Engineer: A tryptophan sits amid the helical site on this target, a DivIVA domain-containing protein from Nocardia. Our binder is a 63-residue minibinder.

The target sequence is: MFVNRFTSAAQQSDGQPLSPRTVPLLEPAQLFQAISGRFTSALPLVGWARELGDLHAELLRFQFDRVPRRGFDCEQVRALIDRVVTEIDAWAARNIPRTKNARKHTHSLGEVISHIAKTYAEAWWTVLHSADVELRHQAWFHLGEAREGYSEMVNEIRARHLQLPLGTSGIPSGRIR

The starting binder is: MRRFRGLSREERRELMKELRKEKDRLSMLIERYMRGDDGDDEKVDIALKEWLRVARIMMEIER

Here is the predicted structure of the unmutated complex.
């Protein structure tokens, strides 16, 4: 009888040491594969990265459709993106070690992954749908920069030189949950 | 970058020609990967990283 096949609540925070090399973050190539739906893993980041890729692709289709689709609501898609970013950041707060005295990254993990998913979708779209070489190269440049930022962030977190922000826009709300 | 200060105009032109050839080769690889014509998605990451490196070198030479 198998009652607990998941990682137990023992990954709760401060009571359990984590190796920097066991930080549950994807390598850049794995992140691209997750965004494009070609990577399967029990790690929740994989599913969220896939969702962000799909949602950003839907926004691009809306922007470039000449005939509006009935029932499409780009505001709803943007709200779904925001929700996935929030879920990633809540997960990161629980699962990515925060290092005392480490420099704080400017953007949250969810924001970084969403930006990569957006730039990946844009690059993919220019390959399939654009004859404009300059537009395609601009998209690839932006994706390459986003990939570098992510790679540096992951390396610094694993080396304990960086910690992630909590995922709010940096303005604390006075509101109760 | 310092590595380009000592090049003549002809040397810069030849370097730019070689870099354009390499950038074009990498562009074809990226297009194939993203179009789905290649089953190894890890190659997109490698090709994009190299494409960006070449593009930046070309921008430095043009400055």
């Amino acid at each position: 009888m198998f009652v607990n096949r998941f990682t137990s609540a023992a990954q709760q925070s401060d009571g359990q040491p984590l190796s920097p090399r066991t930080v549950p973050l994807l390598e850049p190539a794995q992140l691209f594969q997750a965004i494009s739906g070609r990577f399967t893993s029990a790690l929740p980041l994989v599913g969220w990265a896939r969702e962000l890729g799909d949602l950003h692709a839907e926004l691009l289709r809306f922007q470039f459709d000449r005939v509006p689709r009935r029932g499409f609501d780009c505001e709803q898609v943007r709200a779904l993106i925001d929700r996935v970013v929030t879920e990633i950041d809540a997960w990161a707060a629980r699962n990515i070690p925060r290092t005392k005295n480490a420099r704080k990254h400017t953007h949250s993990l969810g924001e970084v992954i969403s930006h990569i998913a957006k730039t990946y979708a844009e690059a993919w779209w220019t390959v399939l749908h654009s004859a404009d070489v300059e537009l395609r190269h601009q998209a690839w440049f932006h994706l390459g920069e986003a990939r570098e930022g992510y790679s540096e962030m992951v390396n610094e977190i694993r080396a304990r030189h960086l910690q992630l922000p909590l995922g709010t826009s940096g303005i604390p709300s006075g509101r109760i949950r | 970058m310092r590595r380009f200060r000592g090049l003549s105009r002809e040397e810069r032109r030849e370097l730019m020609k070689e870099l354009r050839k390499e950038k074009d080769r990498l562009s074809m690889l990226i297009e194939r990967y993203m179009r789905g014509d290649d089953g190894d998605d890890e190659k997109v990451d490698i090709a994009l990283k190299e494409w960006l490196r070449v593009a930046r070198i070309m921008m430095e030479i043009e400055r």

How do they meet?

Analyst: The structures and changes in binding we discuss are all predictions, not measurements. That tryptophan is the target's W140, and both binder helices lie against it. The first also reaches target Y120, V127 and R136, while the second runs past F32, F141 and the charged R147 and E148. Each mutant is made from the best design so far, the incumbent, and compared with it.

Engineer: The first mutant combines D45→M and A55→L. Binder D45 touches target P28, A29 and F32 and forms a salt bridge with R147, while A55 rests on target F141. Is the binder predicted to attach better?

Analyst: No, much less well. M45 keeps the same neighbours but cannot pair with the charge of R147, and L55 still meets F141. Losing the salt bridge is a plausible cause, though crowding by the leucine could contribute.

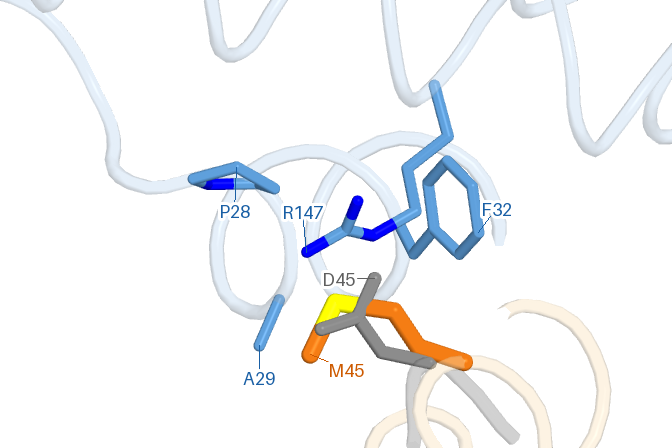
Binder edit D45→M beside target P28, A29, F32 and R147, with the old side chain gray, the new one orange and the target's residues blue. Dashes in these pictures mark polar contacts in a single prediction; the text follows the consensus of the predictions, so the two can differ.

Engineer: Binder L52 lies against target F141, G144 and E148. Is predicted binding lower or higher after L52→K?

Analyst: Far lower. K52 stays near F141 and G144, reaches E145 and even forms a salt bridge with E148. The spot probably needs a hydrophobic side chain, and an ion pair seems poor compensation for bringing a charge against F141.

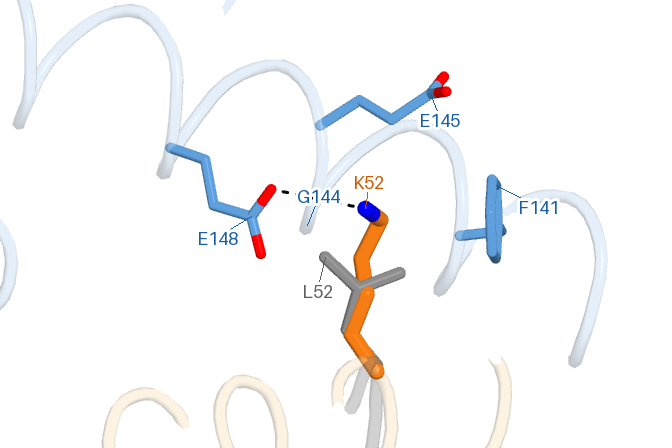
Binder edit L52→K with target F141, G144, E145 and E148.

Engineer: Binder W51 contacts target H137, W140 and F141. Might the W51→G mutant be expected to bind more poorly?

Analyst: Yes, poorer binding is expected. G51 only grazes W140, although binder K23 and S27 pick up contacts with H137. Removing the ring presumably leaves this aromatic patch poorly covered, and glycine also tends to destabilize a helix.

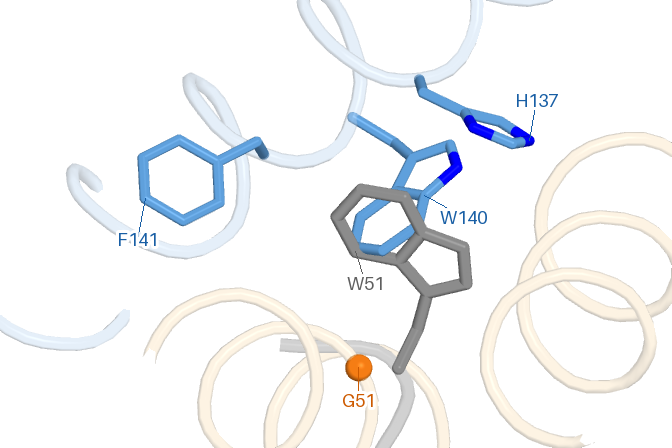
Binder edit W51→G with target H137, W140 and F141.

Engineer: Binder L48 nestles among target F32, W140, L143 and G144. After L48→D, does the modelled binder bind more or less avidly?

Analyst: Much less avidly, it seems. The mutant has no reliable predicted placement, so I cannot describe new contacts. Burying a carboxylate in such a nonpolar pocket would likely be costly, since it must shed its water.

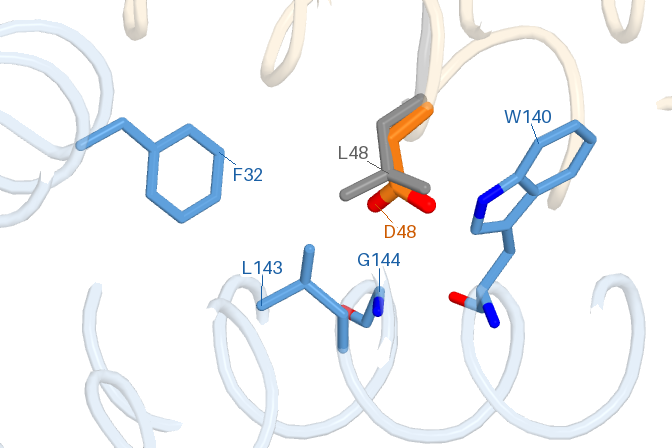
Binder edit L48→D, overlaid on the earlier design's pose, with target F32, W140, L143 and G144.

Engineer: Next come L48→F, in that same pocket, and K49→M, replacing a binder lysine that sits near the like charge of target R147. Should this attach better?

Analyst: No, it is predicted to attach far less well. F48 keeps the leucine's neighbours and adds R147, which M49 also touches. The charge repulsion is gone, so I suspect the ring is too bulky for the pocket, but either edit could be responsible.

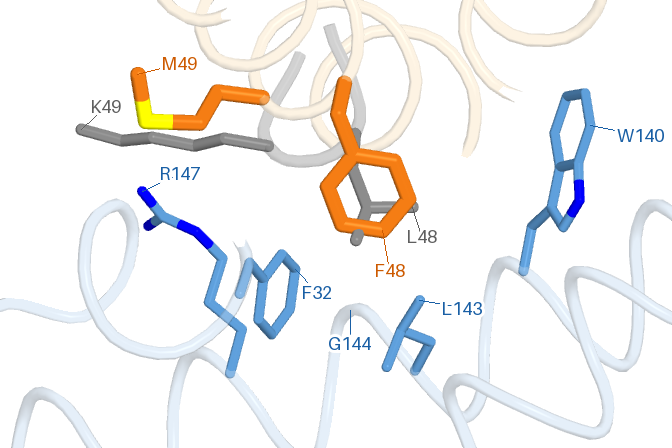
Binder edits L48→F and K49→M with target F32, W140, L143, G144 and R147.

Engineer: On the first helix, binder M34 touches target Y120, A123 and V127. Is computed binding lower or higher after M34→Y?

Analyst: Lower, by a wide margin. Y34 retains those partners and adds W124, so the contacts alone do not explain the drop. Perhaps flexible methionine follows this surface in a way that a rigid, polar-tipped ring cannot.

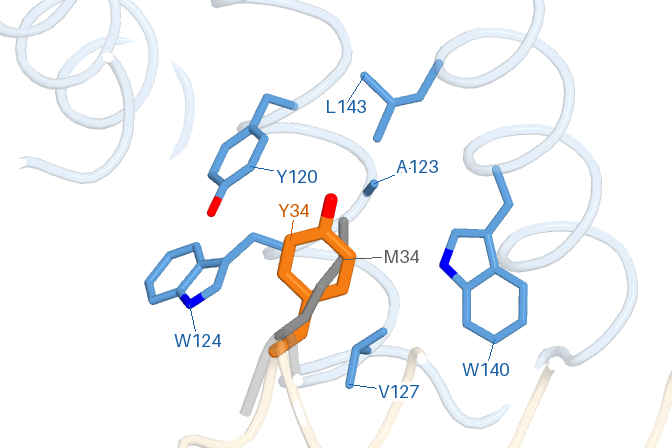
Binder edit M34→Y with target Y120, A123, W124, V127, W140 and L143.

Engineer: Now take R35→N with D45→Q. Binder R35 leans on target V127, and D45 has its salt bridge to R147. Might we expect poorer binding?

Analyst: Yes, much poorer binding is expected. N35 only brushes target V127 and L128. Q45 touches A29 and F32 and hydrogen-bonds to R147, but carries no charge. Both mutants that neutralize position 45 fare badly, which suggests the acid matters, though each includes another edit.

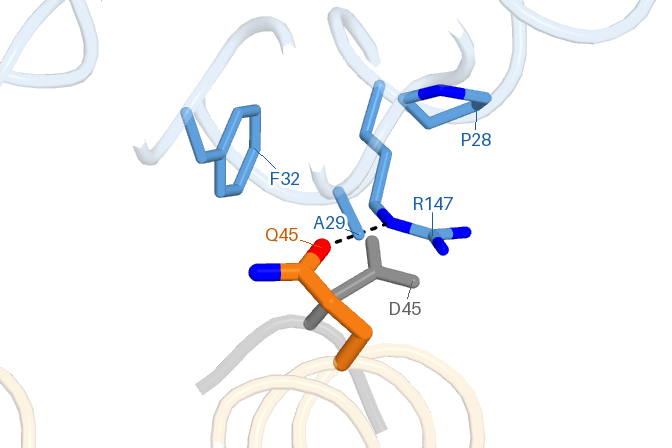
Binder edit D45→Q with target P28, A29, F32 and R147.

Engineer: Binder K23 is hardly in contact with target H137, while L48 fills its pocket beside W140. After K23→Y and L48→V, is predicted binding more or less avid?

Analyst: Far less avid, and the mutant cannot be placed on the target with confidence. Valine is shorter than leucine and less suited to a helix, so it may leave the pocket underfilled. The tyrosine's share is unknown.

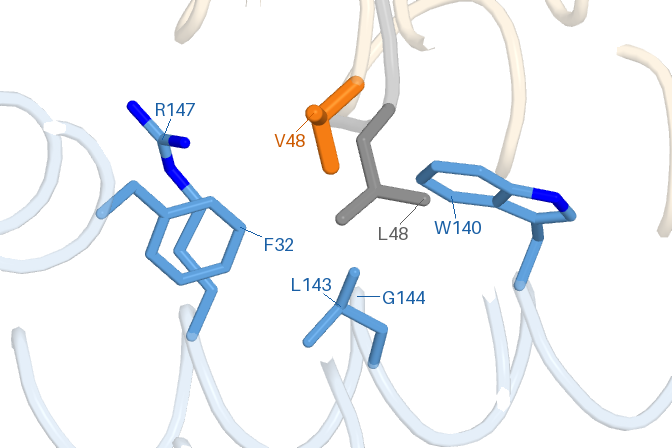
Binder edit L48→V with target F32, W140, L143, G144 and R147.

Engineer: Binder E42 just skims target A29 and Q33. Does the prediction have the binder attaching better after E42→W?

Analyst: No, about as before. W42 skims the same residues. This position apparently lies at the rim, where a large ring finds little to cover. The starting design remains the incumbent.

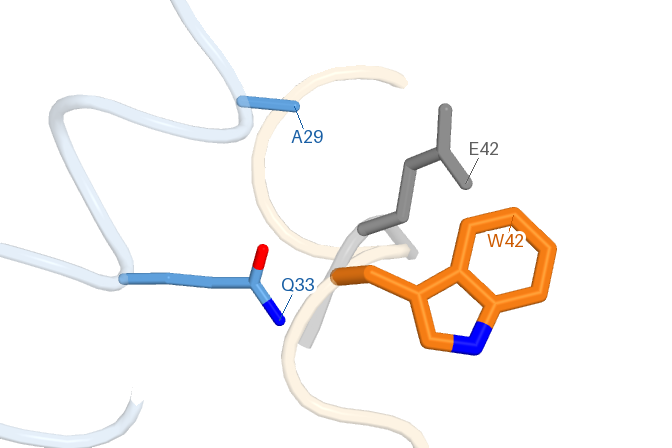
Binder edit E42→W with target A29 and Q33.

Engineer: Back to binder W51, against target H137, W140 and F141. Is modelled binding lower or higher after W51→I?

Analyst: Lower. I51 touches W140 but reaches neither H137 nor F141. New hydrogen bonds from binder D24 to H137 and from S27 to W140 do not make up the difference. Hydrophobic character alone seems insufficient here.

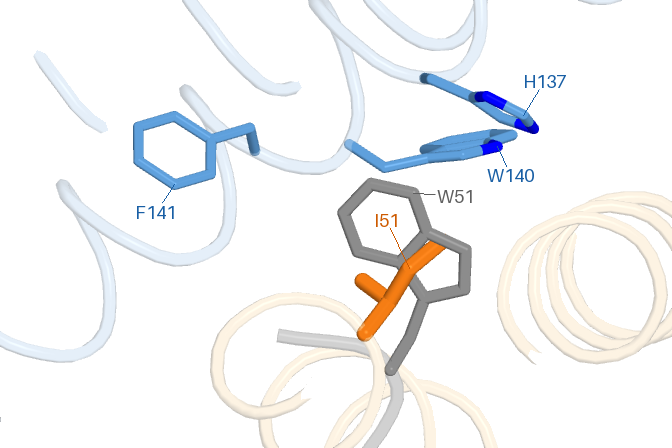
Binder edit W51→I with target H137, W140 and F141.

Engineer: Might W51→H, at the same aromatic patch, be expected to bind more poorly?

Analyst: No, it should bind better, and it becomes the incumbent. H51 lies against target H137 and W140 and hydrogen-bonds to H137, while giving up F141. The D24 and S27 hydrogen bonds appear too, but the isoleucine mutant also has them. My inference is that a compact, flat ring fits here better than tryptophan while still reaching H137.

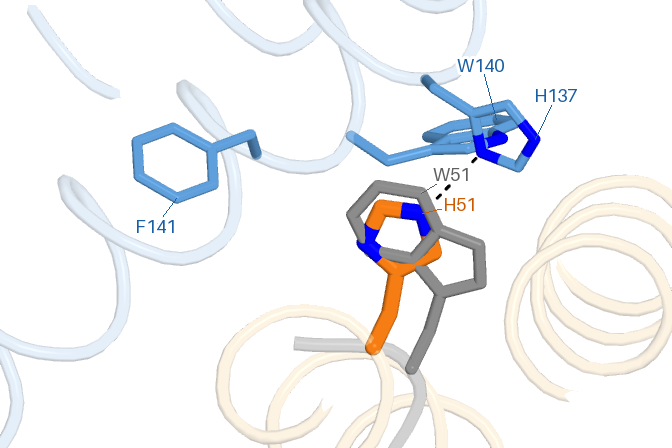
Binder edit W51→H with target H137, W140 and F141.

Engineer: In this incumbent, binder R35 rests on target W124, and H51 meets H137 and W140. After R35→K and H51→F, is binding modelled as more or less avid?

Analyst: Apparently neither; it looks unchanged. K35 touches W124 and V127. F51 loses the hydrogen bond but keeps H137 and W140 and regains F141. Ring shape may therefore matter more than that bond, although the paired edits could offset each other. H51 and R35 stay.

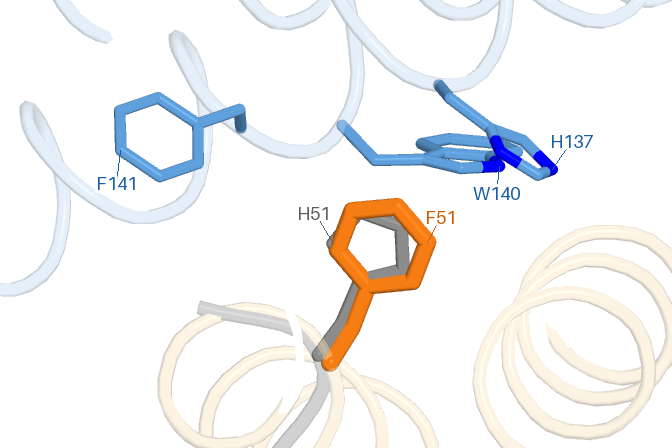
Binder edit H51→F with target H137, W140 and F141.

Engineer: Binder D41 now touches target A29 and hydrogen-bonds to Q33. Is the binder expected to attach better after D41→E?

Analyst: No, much as before. The longer E41 contacts target F32 and Q33 and forms a salt bridge with R38 in a loop. It seems to trade one polar interaction for another of similar worth, so D41 stays.

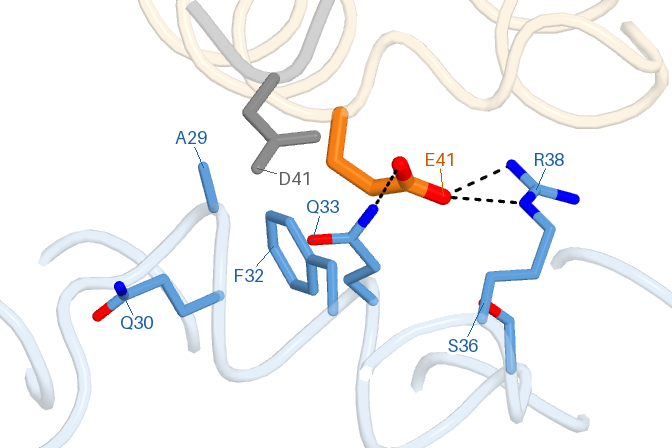
Binder edit D41→E with target A29, Q30, F32, Q33, S36 and R38.

Engineer: The next mutant pairs I30→L with V44→F. Binder I30 lies on target W140, and V44 scarcely reaches target F32 in the incumbent. Is predicted binding lower or higher?

Analyst: Higher, so both edits join W51→H in the new incumbent. L30 still lies on W140, while F44 reaches both F32 and Y120. Binder Y33 also gains contact with target Y120. The phenylalanine may fill space among aromatic residues that valine leaves open, but the gain belongs to the pair.

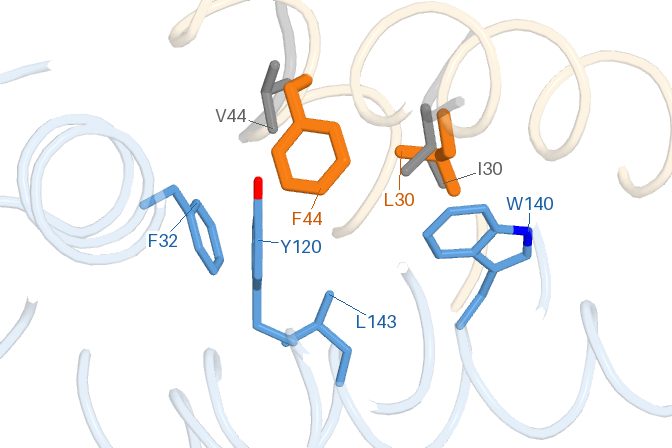
Binder edits V44→F and I30→L with target F32, Y120, W140 and L143.

Engineer: Binder L30 has target W140 as its partner. Might L30→Q be expected to bind more poorly?

Analyst: No, binding should be similar. Q30 also lies on W140, and binder F44 exchanges its Y120 contact for W140. Position 30 seems to tolerate a polar side chain of similar size. That hints at F44 as the source of the previous gain, without establishing it. L30 stays.

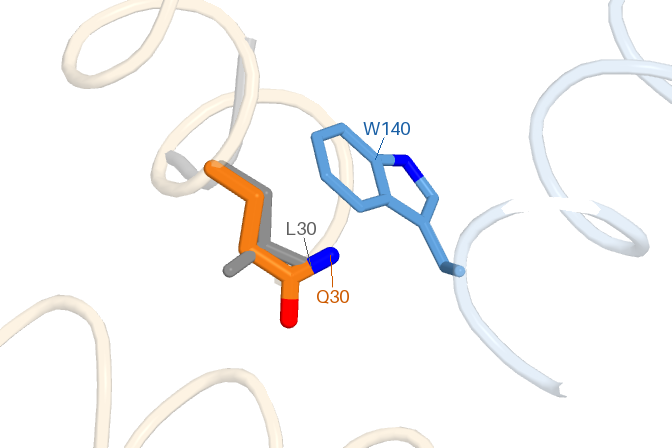
Binder edit L30→Q with target W140.

Engineer: Binder S27 hydrogen-bonds to target W140, and R56 forms a salt bridge with target E148. After S27→D and R56→K, is computed binding more or less avid?

Analyst: Neither, it appears. D27 keeps the hydrogen bond, touches H137 and gains a salt bridge with target R136. K56 loses E148 and only grazes F141. The new ion pair may balance the lost one, or neither may matter much. The incumbent stands.

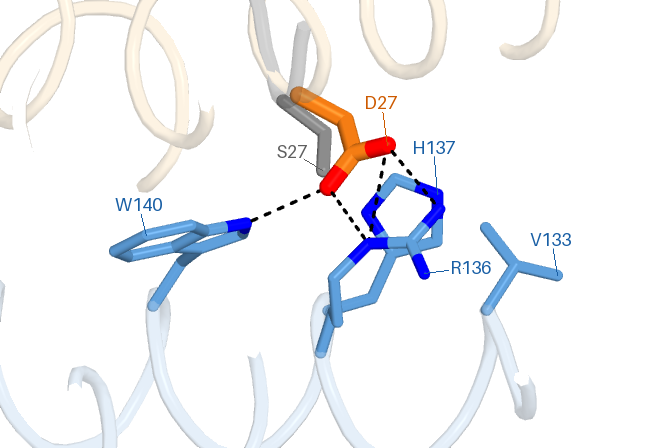
Binder edit S27→D with target V133, R136, H137 and W140.

Engineer: Binder K23 now rests against target H137. Is the binder predicted to attach better after K23→Q?

Analyst: No, about the same. Q23 keeps that contact, so the positive charge is probably dispensable at this edge. The edit is not carried forward.

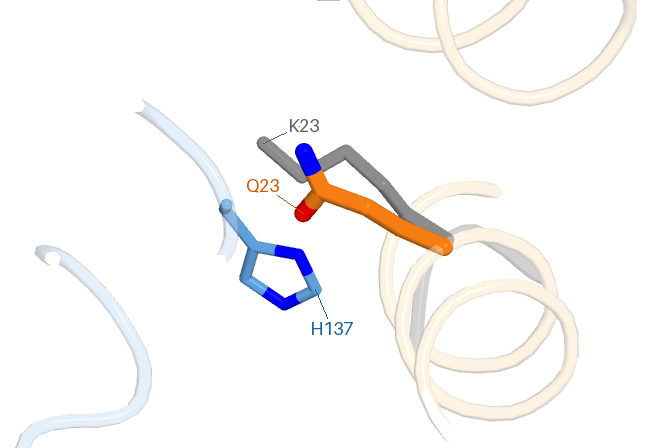
Binder edit K23→Q with target H137.

Engineer: Which design comes out best overall?

Analyst: The one carrying I30→L, V44→F and W51→H. It is predicted to bind far better than the starting design, and its interface is modelled with confidence.

Its sequence is: MRRFRGLSREERRELMKELRKEKDRLSMLLERYMRGDDGDDEKFDIALKEHLRVARIMMEIER

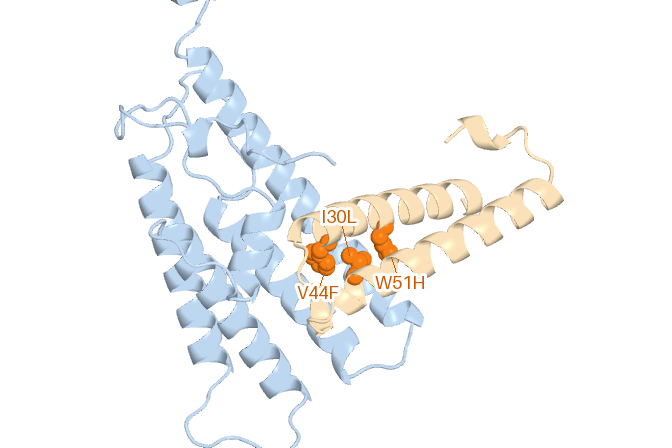
The whole final complex, with the target pale blue, the binder pale orange and the side chains that differ from the start as orange spheres.

Engineer: What does this target want from a binder?

Analyst: The predictions favor a closely fitted hydrophobic core around target W140. That means leucine at binder 48 in the pocket by F32 and L143, leucine at 52 against F141 and G144, and methionine at 34 along Y120, A123 and V127. They favor a compact ring at 51 against H137 and W140, histidine or possibly phenylalanine. They also favor phenylalanine at 44 beside F32, a preference seen together with the edit at 30.

Around that core, an acid at binder 45 facing target R147 looks worth keeping, while positions 23, 30, 41 and 42 tolerate the single substitutions tried. The predictions argue against an acid at 48, lysine at 52, tyrosine at 34, and glycine or isoleucine at 51. Resizing 48 also looks risky, though that evidence comes from paired edits. On this surface they favor fit over added bulk or an extra salt bridge.